# Fitting a minibinder to a Leptospira hemagglutinin

A phenylalanine in a loop, set between a proline and a serine, was the landmark of this site on a Leptospira hemagglutinin. Around it lay more aromatic side chains and a short strand, whose backbone offered hydrogen bonds.

The target, possibly one domain of the protein: MKDDSNSTDKLLKEFVNGVATPSSSGSSDGNNSFYTVGGTISGMDGGKTITLANNLFEVSVFVFNGPFSFPFSYENHVTYAVSVTSQPVGQTCSLANQNGSIQGANVTSVIVLCN

The starting binder, 94 residues long: SLSIEEIAKELAKFFPYLSEEEIKKFLKRFSKSKDGKYISKSEFIKFFAELHKGELEEILEKAKNLIEAQIMIKKLNKRYAKAFLSVLRLFAAQ

That phenylalanine was the target's F72, and the strand ran from E58 to F62. The binder met the site with its third and fourth helices. All structures here were predicted, and every verdict on binding came from scoring those models, not from experiment.

Each candidate made several swaps in the baseline, the best binder up to that point, so no swap was tested alone.

## The strand and the loops around it

The first candidate changed H to Y at position 52, K to Y at position 53 and Q to N at position 70, and it ranked far worse. The binder's H52 had hydrogen-bonded to the backbone of target V59, while its Q70 had rested against target V63 and F64. Position 53 had no stable partner. The candidate yielded no reliable pose, leaving the cause unclear.

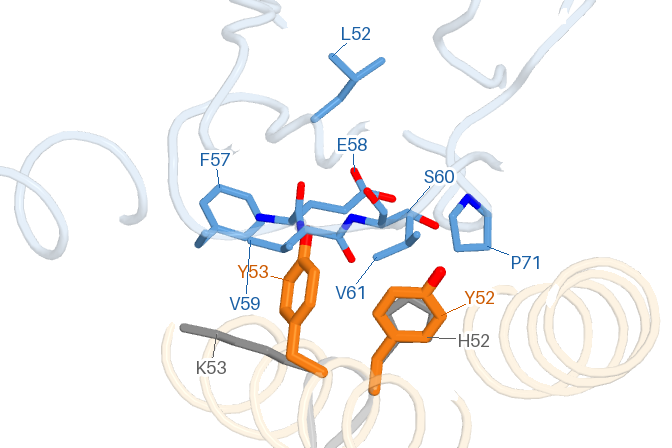
H to Y at position 52 and K to Y at position 53 near target V59 and S60, with old side chains gray, new ones orange and target residues blue. Only one of the repeated predictions is pictured each time, with dashes for its possible hydrogen bonds; the description keeps to bonds found in a majority of the models.

Swapping L to I at position 66, L to V at position 85 and R to F at position 89 was predicted to destabilize the complex severely. The binder's L66 had touched target G47, its L85 had leaned on target F34, and its R89 had grazed the same ring. No trustworthy pose emerged. Isoleucine and valine branch close to the backbone and suit helices less well than leucine, which may have contributed.

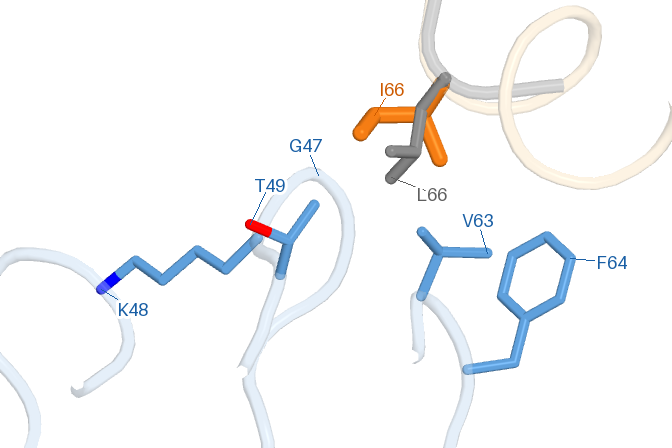
L to I at position 66, beside target G47, K48, T49 and V63.

Next came I to N at position 45, I to L at position 73 and F to H at position 84, which together ranked better. The binder's N45 and L73 kept their predecessors' contacts with target F57 and V61, respectively. Its F84 had lain against target F72 and Y74; H84 lay against F72 and S73 and hydrogen-bonded to the S73 backbone. Histidine offers a flat ring with polar nitrogens, a plausible match for an aromatic residue beside exposed backbone.

As the pose shifted, binder A49 reached target F72 and binder L88 reached target S73. Binder N77 lost its hydrogen bond to target S60, and binder Y80 eased off F72. All three swaps entered the baseline.

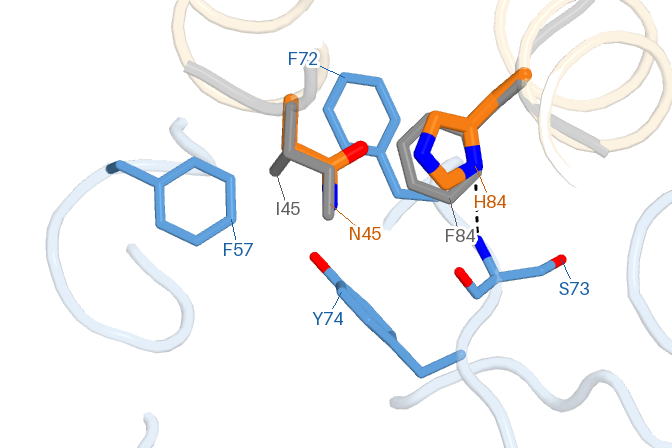
F to H at position 84 and I to N at position 45, with target F57, F72, S73 and Y74.

A candidate with K to E at position 41, L to M at position 60 and N to V at position 77 ranked far below this new baseline. The binder's K41 had formed a salt bridge with target E75, its L60 had touched target V61, and its N77 had sat against target P71. The new pose was too uncertain to read, but putting a negative charge opposite E75 could have turned attraction into repulsion.

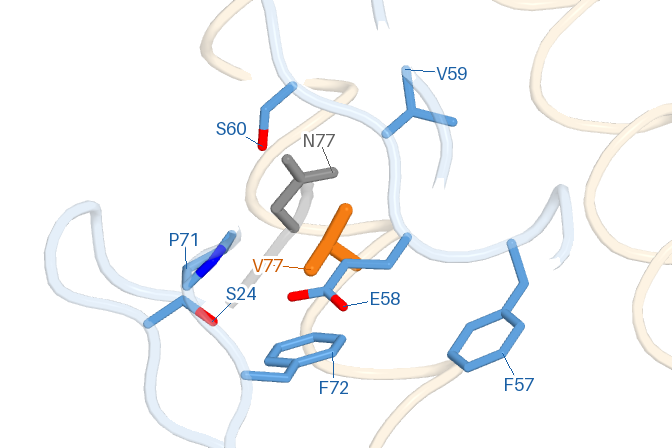
N to V at position 77, near target S60, P71 and F72.

The combination of E to N at position 22, Q to L at position 70 and L to I at position 73 also ranked much worse. Position 22 stayed clear of the target. The binder's L70 kept target V63 and F64 and added V16, but its I73 let go of target V61. In the shifted pose, binder L60 lost V61 too, binder A49 left target F72, and the hydrogen bond from binder H84 disappeared. Extra hydrophobic contact in one spot apparently could not offset those losses.

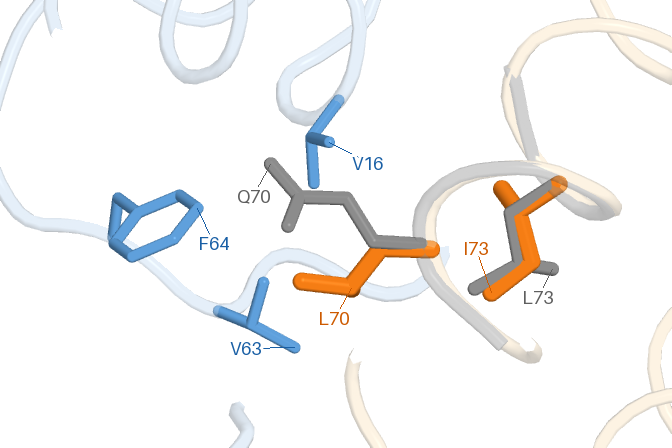
Q to L at position 70 and L to I at position 73, with target V16, V63 and F64.

## The rim of the site

With K to H at position 41, G to L at position 54 and E to I at position 55, the complex was predicted to be far less stable. The binder's H41 did not maintain the salt bridge to target E75, as expected of a shorter, mostly neutral side chain. Position 54 remained unengaged, and position 55 traded target L11 for F15. The pose moved, giving binder E22 a salt bridge to target K10 but taking binder L56 off target S60.

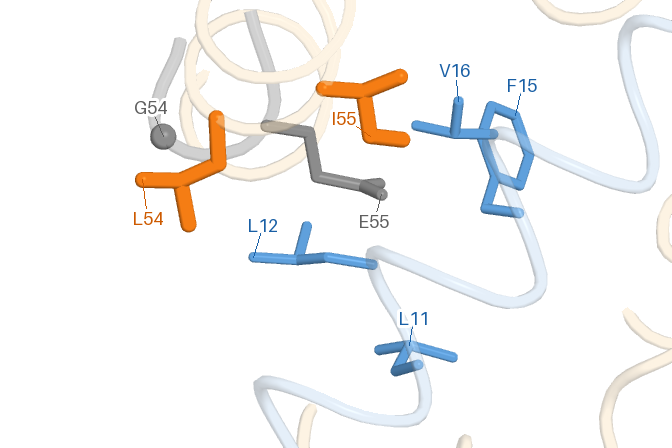
E to I at position 55 and G to L at position 54, near target L11, L12, F15 and V16.

Changing E to W at position 61, K to E at position 78 and A to E at position 81 sent the ranking sharply down. Position 61 had no lasting contact either way, and position 78 lost only a faint one with target T21. The binder's E81 still met target P71, though in a shifted pose. A charged group may have suited that nonpolar ring poorly, but the contacts alone did not explain so large a fall.

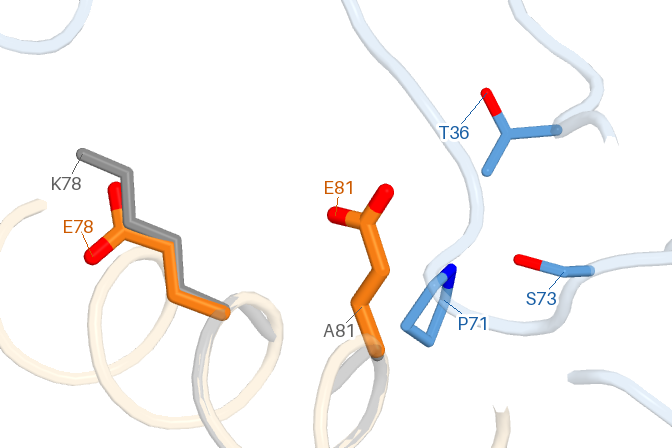
K to E at position 78 and A to E at position 81, with target T36, P71 and S73.

## Around the target's P71 and F72

The next candidate carried F to Q at position 48, H to Y at position 52 and K to H at position 78, and it ranked far worse. The binder's F48 had packed against target F72, whereas Q48 only brushed it. Binder Y52 exchanged the backbone hydrogen bond to target V59 for one to S60 and touched P71 and F72; binder H78 touched nothing consistently. The binder's Y80 regained F72 as its A49 lost it. Removing the aromatic partner at position 48 was a likely cost.

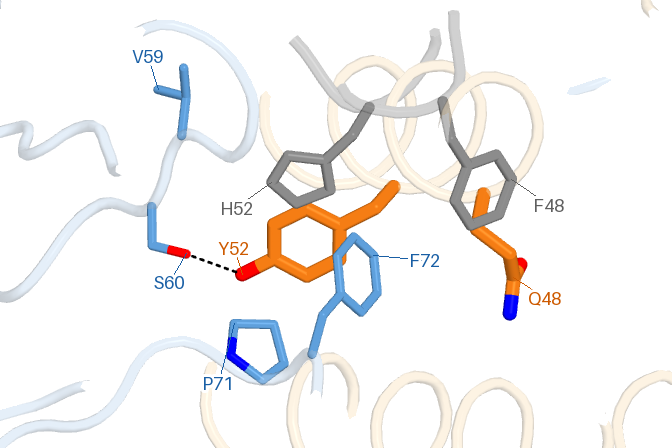
H to Y at position 52 and F to Q at position 48, facing target V59, S60, P71 and F72.

A large destabilization was predicted for F to W at position 15, L to I at position 73 and K to Y at position 78. Position 15 stayed outside the interface, but the binder took a different pose, with its I73 on target V63 instead of V61 and its Y78 on target P71. Both returns to isoleucine at position 73 had now lost V61, hinting that leucine's shape fitted this baseline better.

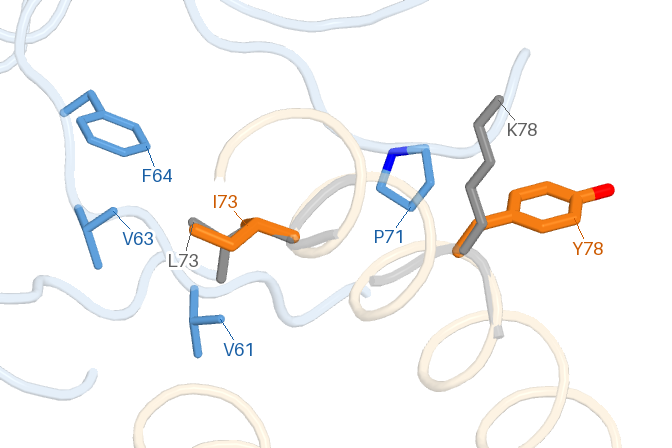
K to Y at position 78 and L to I at position 73, with target V61, V63, F64 and P71.

Swapping L to W at position 73, N to H at position 77 and R to L at position 89 produced a much lower ranking. The binder's W73 left target V61 for V16 and a hydrogen bond to the F15 backbone. Position 77 kept target P71, while position 89 lost its light touch on target F34. Binder N45 came off target F57, and binder L56 came off target S60 and V61, suggesting that the bulky tryptophan had displaced the helices.

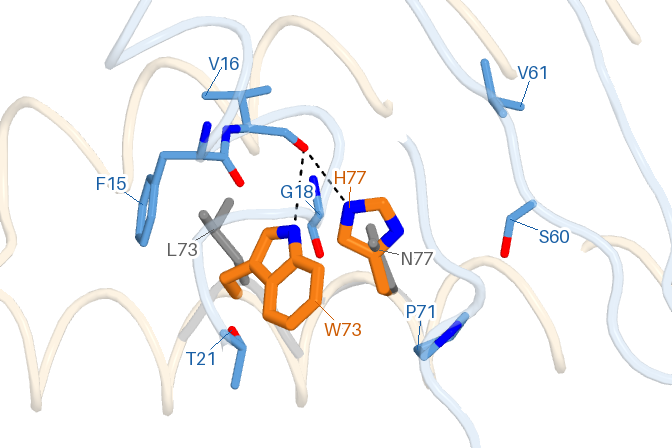
N to H at position 77 and L to W at position 73, near target F15, V16, V61 and P71.

## The aromatic flanks

Together, L to F at position 60, H to D at position 84 and L to E at position 88 were predicted to destabilize the complex greatly. The old side chains had covered target V61, F72, S73 and F34, with binder H84 also bonding to the S73 backbone. No dependable pose was found. Carboxylates are costly to bury against aromatic rings, so the acidic swaps were reasonable suspects.

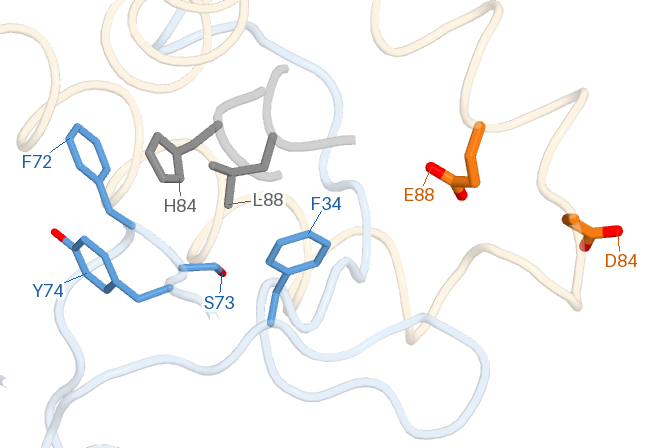
H to D at position 84 and L to E at position 88, beside target F34, F72, S73 and Y74.

The candidate with N to L at position 45, L to Y at position 76 and R to F at position 79 ranked far worse and could not be placed with confidence. Of the old residues, only the binder's N45 had steadily touched the target, at F57. Leucine might seem a natural partner for that ring, and the contacts did not account for the result.

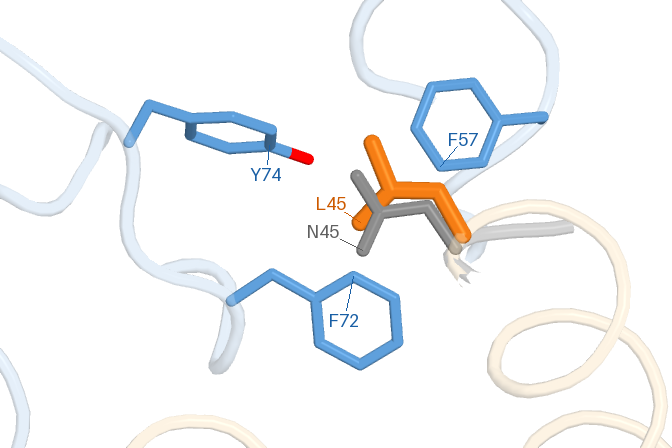
N to L at position 45, near target F57, F72 and Y74.

## The strand backbone and its neighbors

Then K to I at position 46, L to Q at position 56 and Q to N at position 70 ranked better than the baseline. Position 46 made no steady contact before or after, and the binder's N70 retained target V63 and F64. Its L56 had simply lain against target S60 and V61; Q56 kept S60 and hydrogen-bonded to the backbone of V59 and V61. Glutamine's amide can both donate and accept, which suits a strand edge and may explain the gain. Binder H52 gave up its own bond to target V59 as the pose adjusted. These swaps were carried forward.

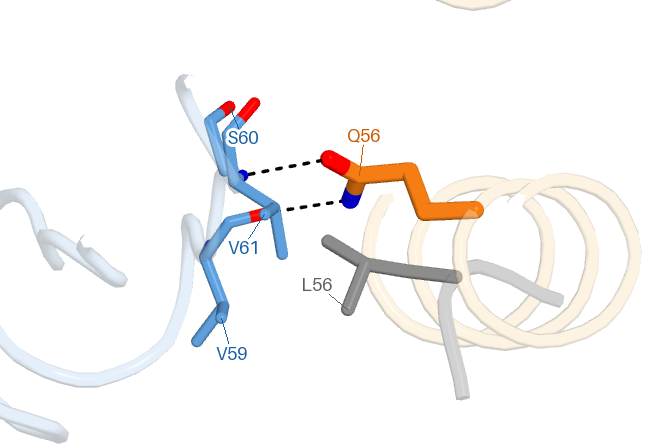
L to Q at position 56, against target V59, S60 and V61.

Adding R to K at position 29, H to Y at position 52 and K to Y at position 53 left the ranking about level, and the baseline stood. Position 29 remained unengaged. The binder's Y52 kept target P71 and added a hydrogen bond to S60, and its Y53 reached target V59. Binder N77 bonded to the backbone of target S69, while binder Q56 slipped off target S60. This design contained every swap from the first candidate, so their effect evidently depended on the surrounding sequence.

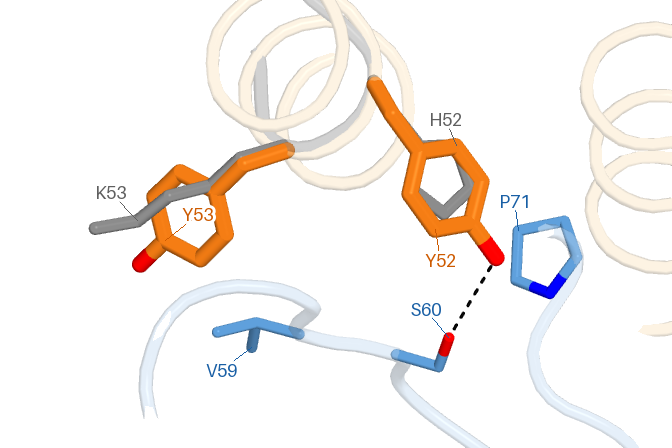
H to Y at position 52 and K to Y at position 53, with target V59, S60 and P71.

The set of L to W at position 66, K to E at position 78 and Y to L at position 80 ranked worse. The binder's L66 had nestled among target G47, K48, T49 and V63. W66 kept only G47 of these and picked up G46 and F64, perhaps because it was too large for the niche. Positions 78 and 80 contributed little contact in either form. The shift brought binder N45, I46 and H52 onto target F72, F57 and S60, respectively, but moved binder A49 off F72.

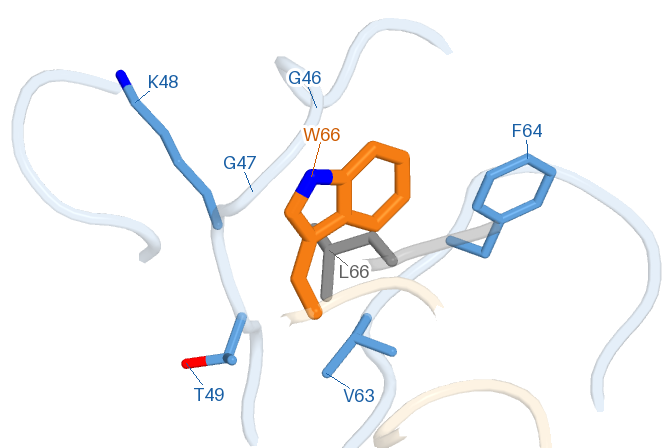
L to W at position 66, among target G46, G47, K48, T49, V63 and F64.

Swapping E to D at position 43, H to Y at position 52 and K to R at position 82 left predicted stability essentially unchanged. Position 43 stayed out of contact, and the binder's R82 reached target S23. Binder Y52 again held target P71 and bonded to S60, and binder N77 again bonded to the target's S69 backbone. The added contacts brought no clear benefit, and the swaps were not kept.

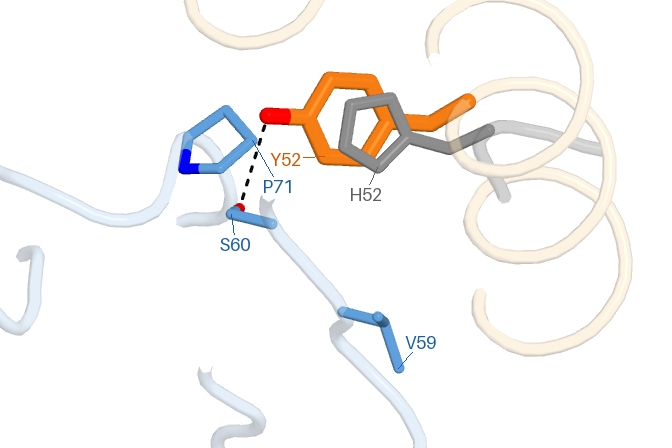
H to Y at position 52, next to target V59, S60 and P71.

## What this target wants

The best design combined N45, I46, Q56, N70, L73 and H84. It ranked far better than the starting binder, and its interface was predicted with confidence.

Its sequence: SLSIEEIAKELAKFFPYLSEEEIKKFLKRFSKSKDGKYISKSEFNIFFAELHKGEQEEILEKAKNLIEANIMLKKLNKRYAKAHLSVLRLFAAQ

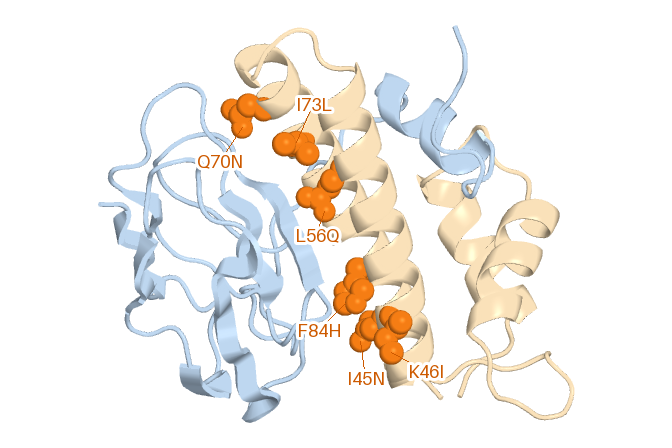
The final complex, with the target pale blue, the binder pale orange and side chains that differ from the start as orange spheres.

The predictions favored nonpolar cover for the target's rings: binder F48 and A49 on F72, a small A81 on P71, and L85 and L88 on F34. Leucines at binder positions 60 and 66 suited target V61 and the niche by G47. Leucine was also the preferred residue at position 73, although it had no steady contact in the final model.

Polar side chains were favored where they could pair up, with binder Q56 on the target's V59 and V61 backbone, H84 on the S73 backbone and K41 opposite E75. Compact asparagines at binder positions 45, 70 and 77 sat against target F57, V63 and F64, and P71, respectively. Position 52 accepted histidine or tyrosine in the final background.

With the caution that swaps always came in groups, the predictions argued against removing the binder's positive charge at position 41 or its ring at 48, against acids at 81, 84 and 88, and against tryptophan at 66 or 73. They favored keeping this central fit intact over collecting extra contacts at the rim.